# Antibody side chains at the surface of SinR

The target is SinR, a helix-turn-helix transcriptional regulator from Bacillota: MNDISKIVGDRIRILRSEKGLSQEELADKAGIDPSHLGRLERGERNPSLISLDKIIKALGLTFEDLFKYIQPSNMETDSTTMSLIINKLNTLSLDDQKLILNVIDTMFQLMKHKA

The starting binder is an antibody Fv: VH: QVQLVQSGAEVKKPGASVKVSCKASGYTFLDDGIHWVRQAPGQGLEWMGRIFPGFGDTKYAPRLQDRVTMTRDTSTSTVYMELSSLRSEDTAVYYCARLDQPTLMYYWGQGTTVTVSS VL: DVVMTQSPLSLPVTLGQPASISCKSSQSLEDDDGDNSLHWFQQRPGQSPRRLIYKASDRVSGVPDRFSGSGSGTDFTLKISRVEAEDVGVYYCMQYLQGSQTFGQGTRLEIK

Predicted structure:
């Protein structure tokens, strides 16, 4: 009855499939026994952080990539817009970021008066 | 049905090369690695190496890596194992095998007898 | 290189009696999750090998429950609780950690 193990296992299976790798290929790249990877993907095993690190490195990914969209049925929000906002902010100086924060705060104050 | 069908028996002289084929059917050829294992008469199993057919990636047993080459032809779903500089000690039955991830079984070819004699 | 050592190499057994085969590895087969990359194969006379046990103790589907595996780290055991005539053959342990396979020398099981 370990739902998180199934969710993580499914995520690994999806990421592996997107890379076009079989379970045996991924297990080889990660340095683990293929039968262990199979049970992990089916949610029959709680993997250690060390095991997950080996797997995500073999996929050429990060822990952020692994946990992104871990609950895909609840990920209806537009993450593209958020990413665009962050990218724009990263091109700014610290002082300009503070100015943008002030603008955002002002907009929230205006929004509070519309109810 | 998963099947691995190997080429026929070979008789070779010392110093020659042999190339054994293994044709796969009944599954997606590119999904799993094909391993080669040999068994000399009256002796145990020796892993020779494996190939992942999708990218052609290979790994060989250190004892054999200077003499063994594994290749594949994706259009015919066939892998090949070539062993060069044959010696009498290379007389064996050569098997191809694959791990079937859903069942965790190994599926084996019928074996190919290679005899090295002068 | 991992070295796999089986004992005994020859095992005559009376029908209906238990049998036990030892496999020792030169290095630990335990992964970061506590699972052991140790597998047992059976090769009946004139047949290709088949896997009986994976991950030291898990039976492959269709393998009789008289076969059991145990052990961890470097020391592993295959047991047959009641040997039957069909169990005659050679038994191999094998490791598949880090992308290569190594077989033990084999244990020949025969009926006395």
């Amino acid at each position: 009855m370990n739902d998180i193990s199934k969710i993580v296992g499914d995520r690994i299976r999806i990421l592996r499939s997107e890379k076009g790798l079989s379970q045996e290929e991924l297990a080889d790249k990660a340095g683990i026994d293929p039968s262990h990877l199979g049970r992990l993907e089916r949610g029959e095993r709680n993997p250690s952080l060390i095991s997950l690190d080996k797997i995500i490195k073999a996929l050429g990914l990060t822990f952020e990539d692994l946990f992104k969209y871990i609950q895909p049925s609840n990920m209806e929000t537009d993450s593209t817009t958020m990413s665009l906002i962050i990218n724009k902010l990263n091109t700014l100086s610290l002082d300009d970021q503070k100015l943008i924060l002030n603008v955002i705060d002002t907009m929230f104050q205006l929004m509070k008066h519309k109810a | 049905q998963v099947q691995l069908v190997q080429s026929g028996a070979e008789v070779k002289k010392p110093g020659a090369s042999v190339k054994v084929s293994c044709k796969a059917s009944g599954y997606t050829f590119l999904d799993d690695g094909i391993h080669w294992v040999r068994q000399a008469p009256g002796q145990g199993l020796e892993w020779m190496g494996r190939i992942f057919p999708g990218f052609g990636d290979t790994k060989y047993a250190p004892r054999l890596q200077d003499r063994v080459t594994m290749t594949r032809d994706t259009s015919t779903s066939t892998v090949y194992m070539e062993l060069s500089s044959l010696r009498s000690e290379d007389t064996a039955v050569y098997y191809c095998a694959r791990l079937d991830q859903p069942t965790l079984m190994y599926y084996w070819g019928q074996g190919t007898t290679v005899t090295v004699s002068s | 290189d991992v070295v796999m050592t089986q004992s005994p190499l020859s095992l005559p057994v009376t029908l209906g009696q238990p049998a036990s085969i030892s496999c020792k590895s030169s290095q630990s087969l335990e992964d970061d999750d506590g699972d052991n990359s140790l597998h047992w194969f059976q090769q009946r006379p004139g047949q290709s090998p088949r896997r009986l046990i994976y991950k030291a103790s898990d039976r492959v589907s269709g393998v009789p429950d008289r076969f059991s595996g145990s052990g961890s780290g470097t020391d592993f055991t295959l047991k047959i609780s009641r040997v039957e005539a069909e169990d005659v053959g050679v038994y191999y342990c094998m490791q598949y950690l880090q992308g290569s396979q190594t077989f033990g020398q084999g244990t020949r099981l025969e009926i006395k």

Binder residues are marked HC (heavy chain) or LC (light chain), and unmarked residues belong to SinR. Numbering is sequential along each chain. Every structure and binding effect described here is predicted by computation, not measured.

The HC faces an acidic helix carrying Glu24, Glu25 and Asp28. Asp33, Pro34, Ser35 and His36 form the center of the site, and the LC extends over a more basic region that includes Arg39, Arg45 and Lys54. Each variant is compared with the parent, the best design up to that point.

## CDR-H1 and the light-chain loops

The first variant combines HC D32L and LC G99N. HC Asp32 sits near the like-charged Glu24, and LC Gly99 grazes Asp28. Predicted binding is reduced. No reliable pose emerges, so contacts cannot explain why.

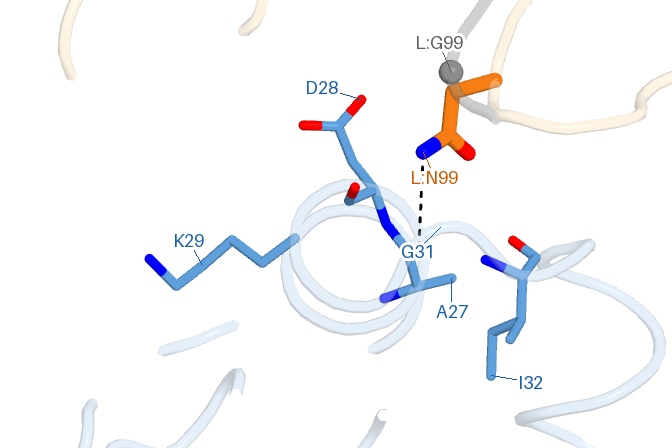
LC G99N near Asp28 and Gly31, with old side chains in gray, new ones in orange and target residues in blue. In every panel, a dashed line is a polar contact in that particular model; the description keeps to bonds found in a majority of the models.

LC D33L and LC D35G remove two CDR-L1 carboxylates. LC Asp33 hydrogen-bonds to His36, Ser48 and Ser51, while LC Asp35 forms a salt bridge with Arg45. Predicted binding is sharply reduced, and the pose is uncertain. Leucine is close to aspartate in size, but its side chain accepts no hydrogen bonds, which probably contributes.

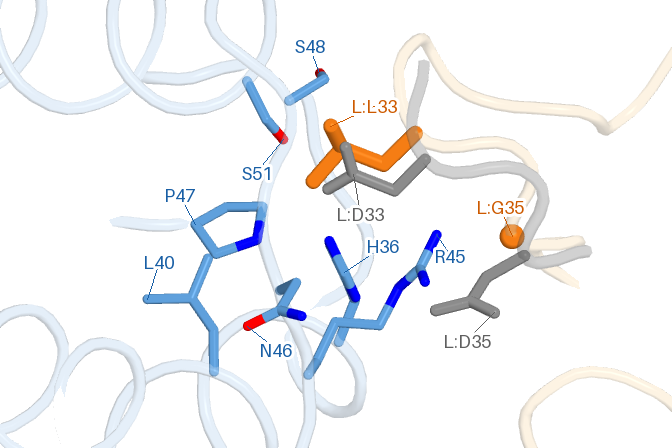
LC D33L and LC D35G laid onto the parent's pose, near His36, Arg45, Ser48 and Ser51.

In CDR-L3, LC Q98H changes a residue with no steady contact, and LC G99L replaces the glycine beside Asp28. The result is reduced predicted binding, without a dependable pose. Both replacements of LC Gly99 accompany losses, hinting that its small size or flexibility matters.

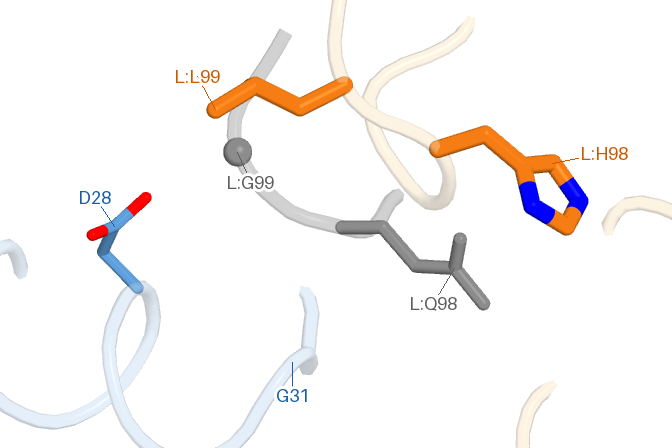
LC Q98H and LC G99L laid onto the parent's pose, near Asp28 and Gly31.

## CDR-H3 and the center of the site

HC L104E alters a leucine resting against Ser35, and LC L97Q alters one that skims Gly31, Ile32 and Asp33. Predicted binding is improved, and this variant becomes the parent. HC Glu104 keeps the packing, hydrogen-bonds to Ser35 and forms a salt bridge with Arg42, while LC Gln97 remains peripheral. The new charge pair is a plausible cause, though neither edit is tested alone.

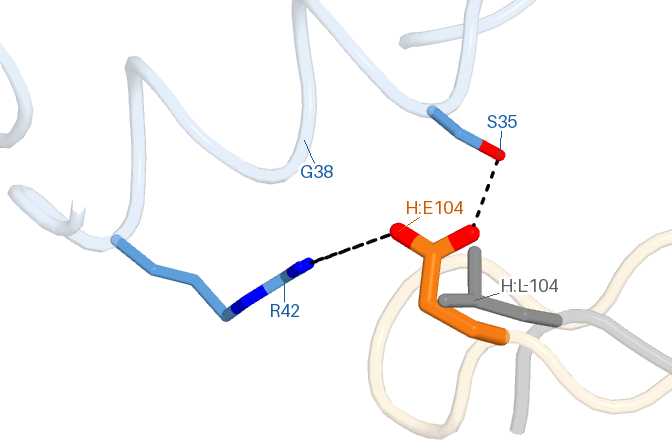
HC L104E with Ser35, Gly38 and Arg42.

Next come LC D31L and LC Y96S. LC Asp31 hydrogen-bonds to His36, and LC Tyr96 hydrogen-bonds to Glu24 while lying against Pro34. This pair leaves predicted binding greatly reduced and the pose unresolved. Leucine lacks the polar group and serine lacks tyrosine's reach and ring, so either could be responsible.

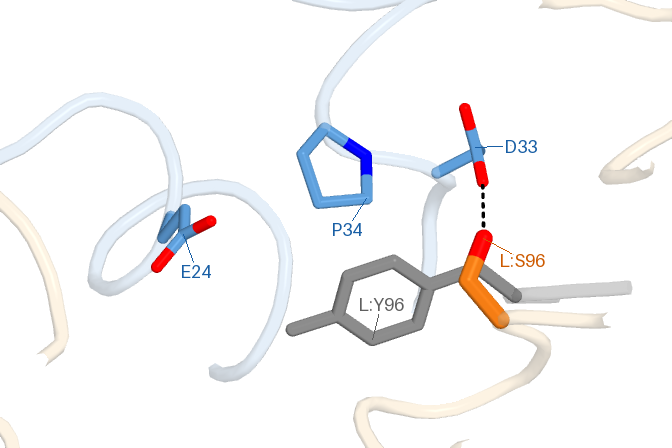
LC Y96S with SinR's Glu24, Asp33 and Pro34.

LC D33V replaces the partner of His36, Ser48 and Ser51, and LC H39L replaces a histidine hydrogen-bonded to SinR's Asp33. Predicted binding is strongly reduced. There is no trustworthy pose, but hydrophobic side chains would likely leave these polar groups unsatisfied.

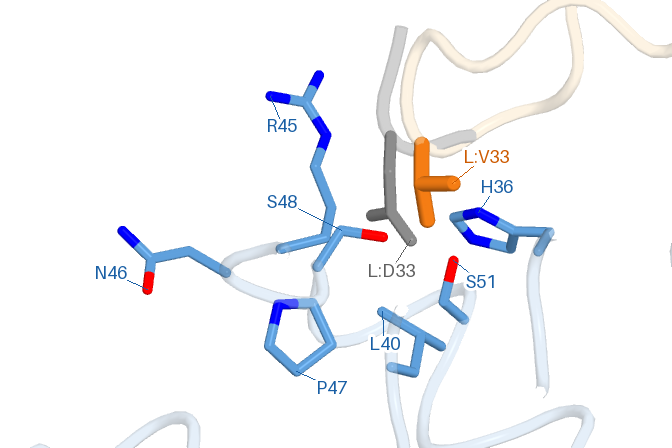
LC D33V laid onto the parent's pose, near His36, Ser48 and Ser51.

HC Q101N shortens a side chain that lies against Gln23 and Pro34, while LC S37K lengthens one that hydrogen-bonds to SinR's Asp33. Predicted binding is much reduced, with no settled pose. Asparagine may fall short, and lysine, despite its complementary charge, may not fit where serine does.

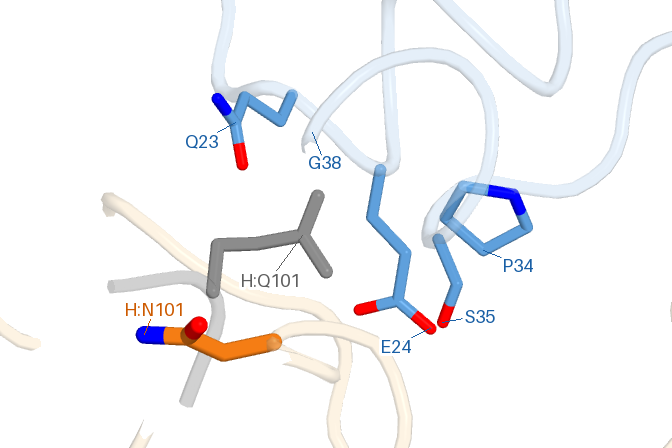
HC Q101N laid onto the parent's pose, near Gln23 and Pro34.

HC E104D trims the glutamate that engages Ser35 and Arg42. It comes with LC D32Y, at an aspartate that touches Ile50 and pairs with Lys54. Here predicted binding is reduced. HC Asp104 has no steady contact, and LC Tyr32 keeps only the packing against Ile50. The lost salt bridges are the likely cost.

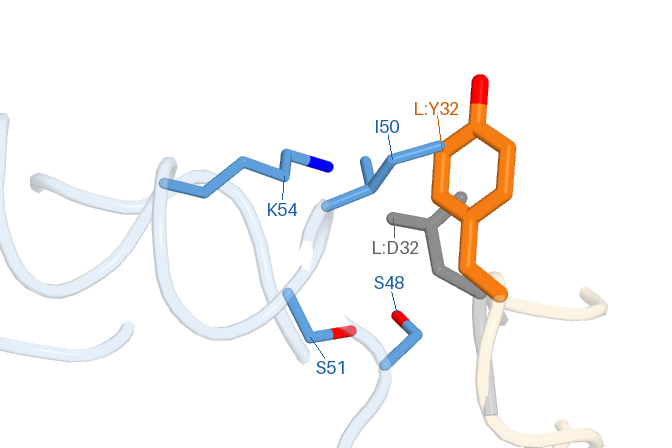
LC D32Y with Ser48, Ile50, Ser51 and Lys54.

## The CDR-L1 aspartates

LC D31H and LC D33Q change two hydrogen-bond partners of His36. Predicted binding is sharply reduced, and no pose is reliable. Both new residues are polar, which suggests that polarity alone cannot replace aspartate's charge and geometry at one or both positions.

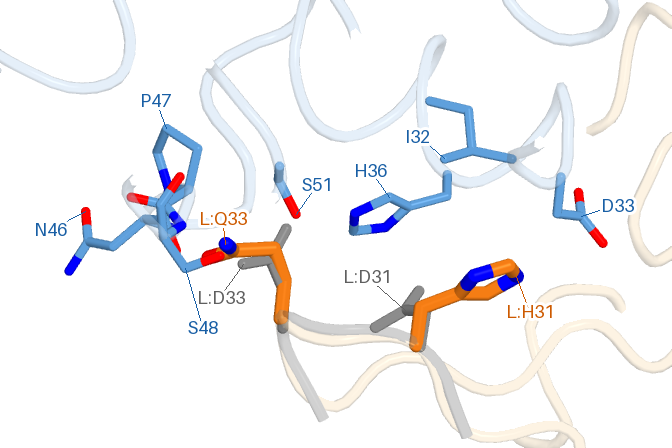
LC D31H and LC D33Q laid onto the parent's pose, near His36, Ser48 and Ser51.

LC D33A removes the carboxylate held by His36, Ser48 and Ser51, and LC D35P removes one that now pairs with Arg39 and Arg45. The variant shows greatly reduced predicted binding and an uncertain pose. Proline may distort the loop, but every replacement of LC Asp33 accompanies a large loss, pointing to its hydrogen-bond network.

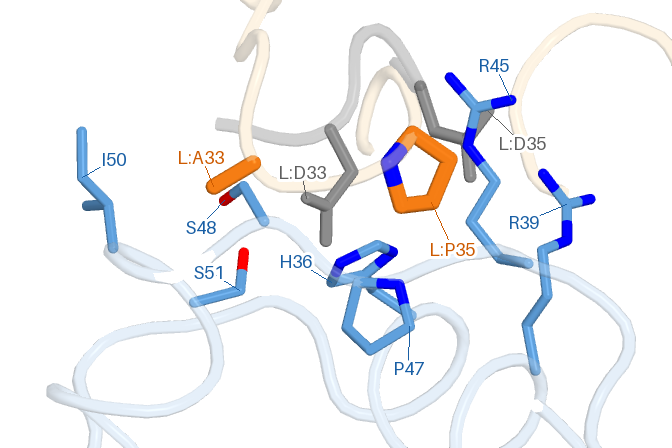
LC D33A and LC D35P laid onto the parent's pose, near His36, Arg39, Arg45 and Ser48.

LC D35F puts a ring in place of that same arginine partner, while LC Q97L restores the starting leucine at a light contact with Gly31, Ile32 and Asp33. Predicted binding is strongly reduced. LC Phe35 settles against SinR's Asp33, Ser35 and His36, LC Leu97 meets Ile32, and HC Glu104 loses its salt bridge to Arg42. The bulky ring may be disturbing the center of the interface.

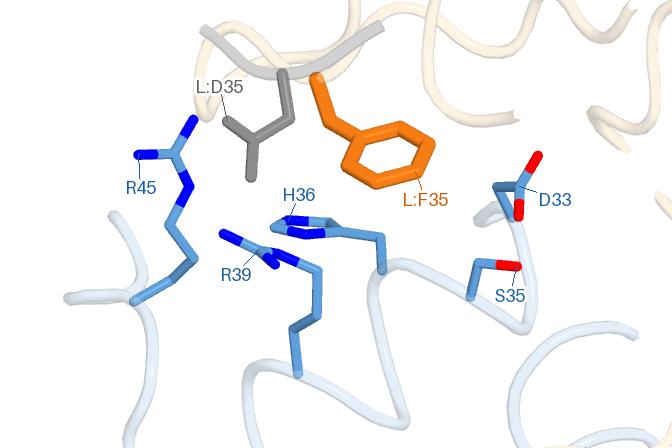
LC D35F with SinR's Asp33, Ser35, His36, Arg39 and Arg45.

## The heavy chain at the acidic helix

HC L30T changes a leucine with no lasting contact, and HC F55S changes a phenylalanine lying against Glu25. Predicted binding is improved, so both edits are carried forward. HC Ser55 hydrogen-bonds to Glu25, and HC Thr30 brushes Ser22. A small hydroxyl group may suit this acidic surface better than an aromatic ring, although the credit belongs to the pair.

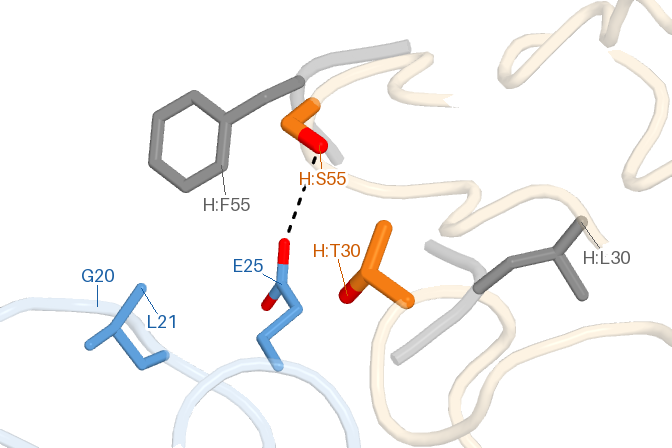
HC F55S and HC L30T with Gly20, Leu21 and Glu25.

HC R50Q neutralizes a salt-bridge partner of Asp28, and LC S37G removes the hydroxyl bonded to SinR's Asp33. Together they leave predicted binding greatly reduced, with no dependable pose. Each edit takes a partner from a target carboxylate, and either loss could matter.

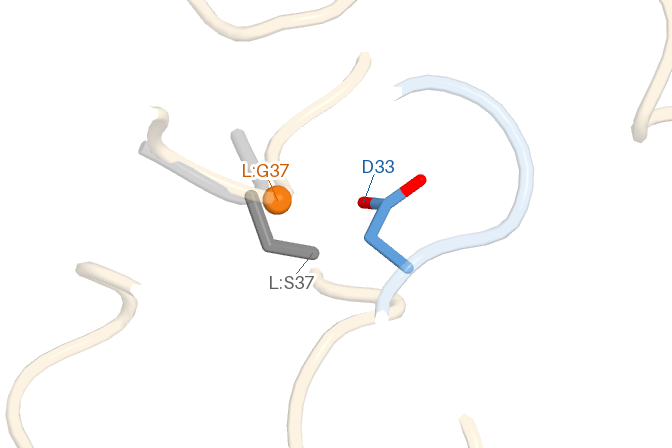
LC S37G laid onto the parent's pose, beside SinR's Asp33.

HC D32S replaces the aspartate near Glu24, and LC D35G replaces the one paired with Arg39 and Arg45. Predicted binding is improved, making this the new parent. Both new residues make only glancing contact. HC Gln101 gains hydrogen bonds to Gln23 and the Pro34 backbone, while HC Ser55 loses its bond to Glu25. Relief of charge repulsion may help, as may glycine's flexibility. Since LC D35G is tolerated here, the earlier loss with LC D33L more likely stems from that leucine.

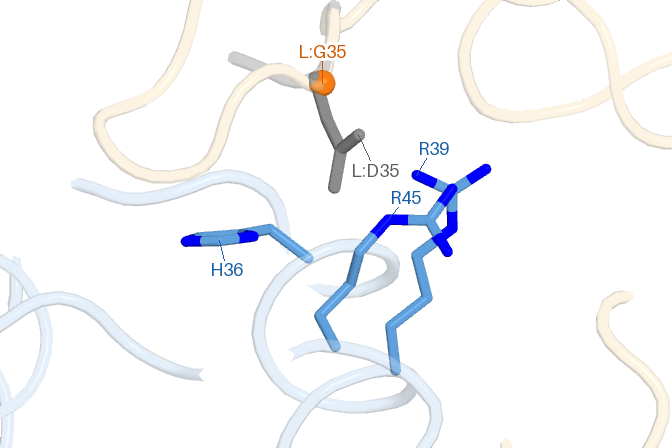
LC D35G with His36, Arg39 and Arg45.

## Around Arg42, Lys54 and Ser22

HC E104D, at the partner of Ser35 and Arg42, is now combined with LC Y54K, at a framework tyrosine that skims Ser35, Arg39, Arg42 and Glu44. Predicted binding is sharply reduced. The binder adopts a different pose, with HC Asp104 near the like-charged Glu25 and LC Lys54 making no steady contact. Aspartate again seems too short for Arg42, and the arginines may repel lysine.

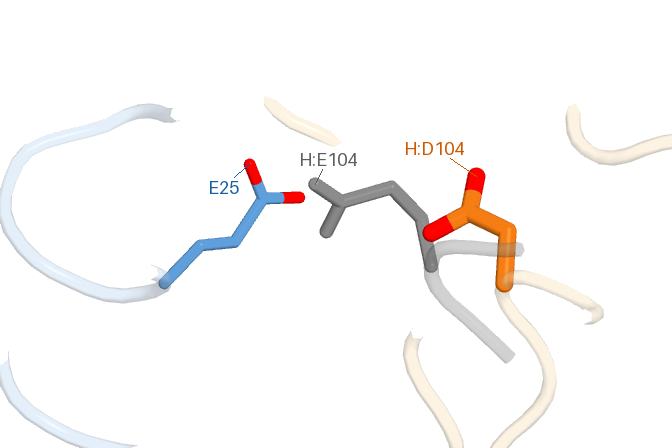
HC E104D near Glu25, with the parent laid onto the new pose.

HC D31E extends a residue that grazes Ser22, and LC D32S shrinks the one that meets Ile50 and Lys54. The outcome is much reduced predicted binding. LC Ser32 hydrogen-bonds to Lys54, but the pose shifts and HC Lys59 loses its salt bridge to Asp28. HC Glu31 stays marginal. A neutral hydrogen bond may be a poor substitute for the charge pair at Lys54.

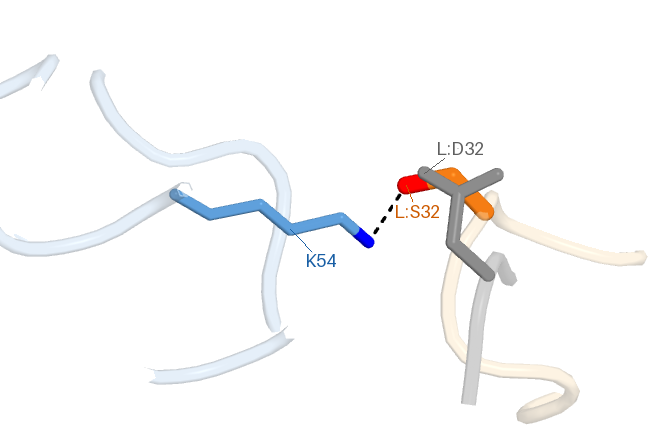
LC D32S near Lys54, with the parent laid onto the new pose.

HC D31S and HC P102N alter residues in faint contact with Ser22 and Arg42, respectively. Predicted binding is reduced. The new residues make the same faint contacts, which explains little. Elsewhere, among other rearrangements, HC Glu104 loses its hydrogen bond to Ser35, so proline may help hold CDR-H3 in shape.

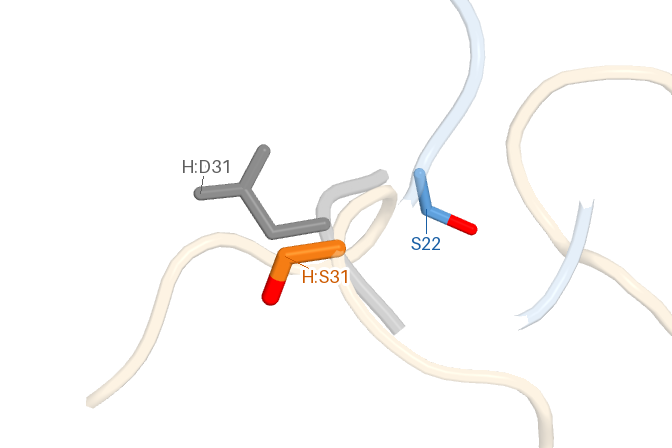
HC D31S beside Ser22.

## What SinR wants from a binder

The best design carries HC L30T, D32S, F55S and L104E with LC D35G and L97Q. Its predicted binding is greatly improved over the start, and its interface is modelled with confidence.

Its sequence is: VH: QVQLVQSGAEVKKPGASVKVSCKASGYTFTDSGIHWVRQAPGQGLEWMGRIFPGSGDTKYAPRLQDRVTMTRDTSTSTVYMELSSLRSEDTAVYYCARLDQPTEMYYWGQGTTVTVSS VL: DVVMTQSPLSLPVTLGQPASISCKSSQSLEDDDGGNSLHWFQQRPGQSPRRLIYKASDRVSGVPDRFSGSGSGTDFTLKISRVEAEDVGVYYCMQYQQGSQTFGQGTRLEIK

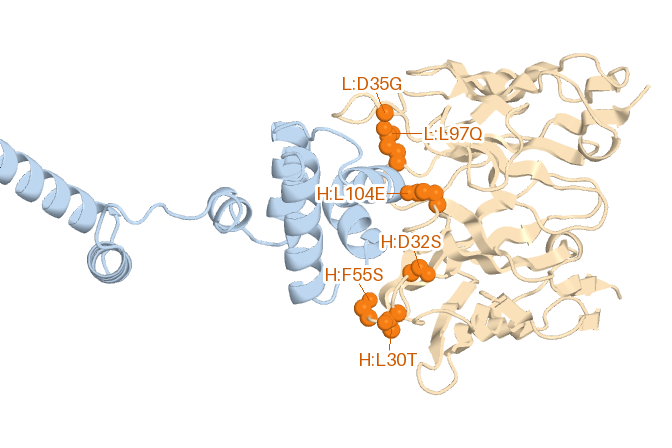
The final complex, with SinR in pale blue, the binder in pale orange and side chains that differ from the start as orange spheres.

Because the edits come in pairs, preferences at single positions are inferences. On the basic side of the site, the predictions favor precisely placed carboxylates: LC Asp33 among His36, Ser48 and Ser51, LC Asp31 at His36, LC Asp32 at Lys54, and the longer HC Glu104 reaching Ser35 and Arg42.

Opposite the target's acids, they favor hydrogen-bond donors and positive charges. HC Arg50 and HC Lys59 pair with Asp28, HC His35 and LC Tyr96 bond to Glu24, and LC Ser37 and LC His39 bond to SinR's Asp33. HC Phe52 covers the acidic helix, while LC Tyr96 and HC Gln101 pack against Pro34. Small residues appear to suit the margins, with serine at HC positions 32 and 55 and glycine at LC positions 35 and 99.

The predictions disfavor hydrophobic replacements within the polar networks, shortening HC Glu104, bulk at LC position 35, and lysine at LC positions 37 and 54. They do not require every salt bridge, since the best design does without those of LC Asp35.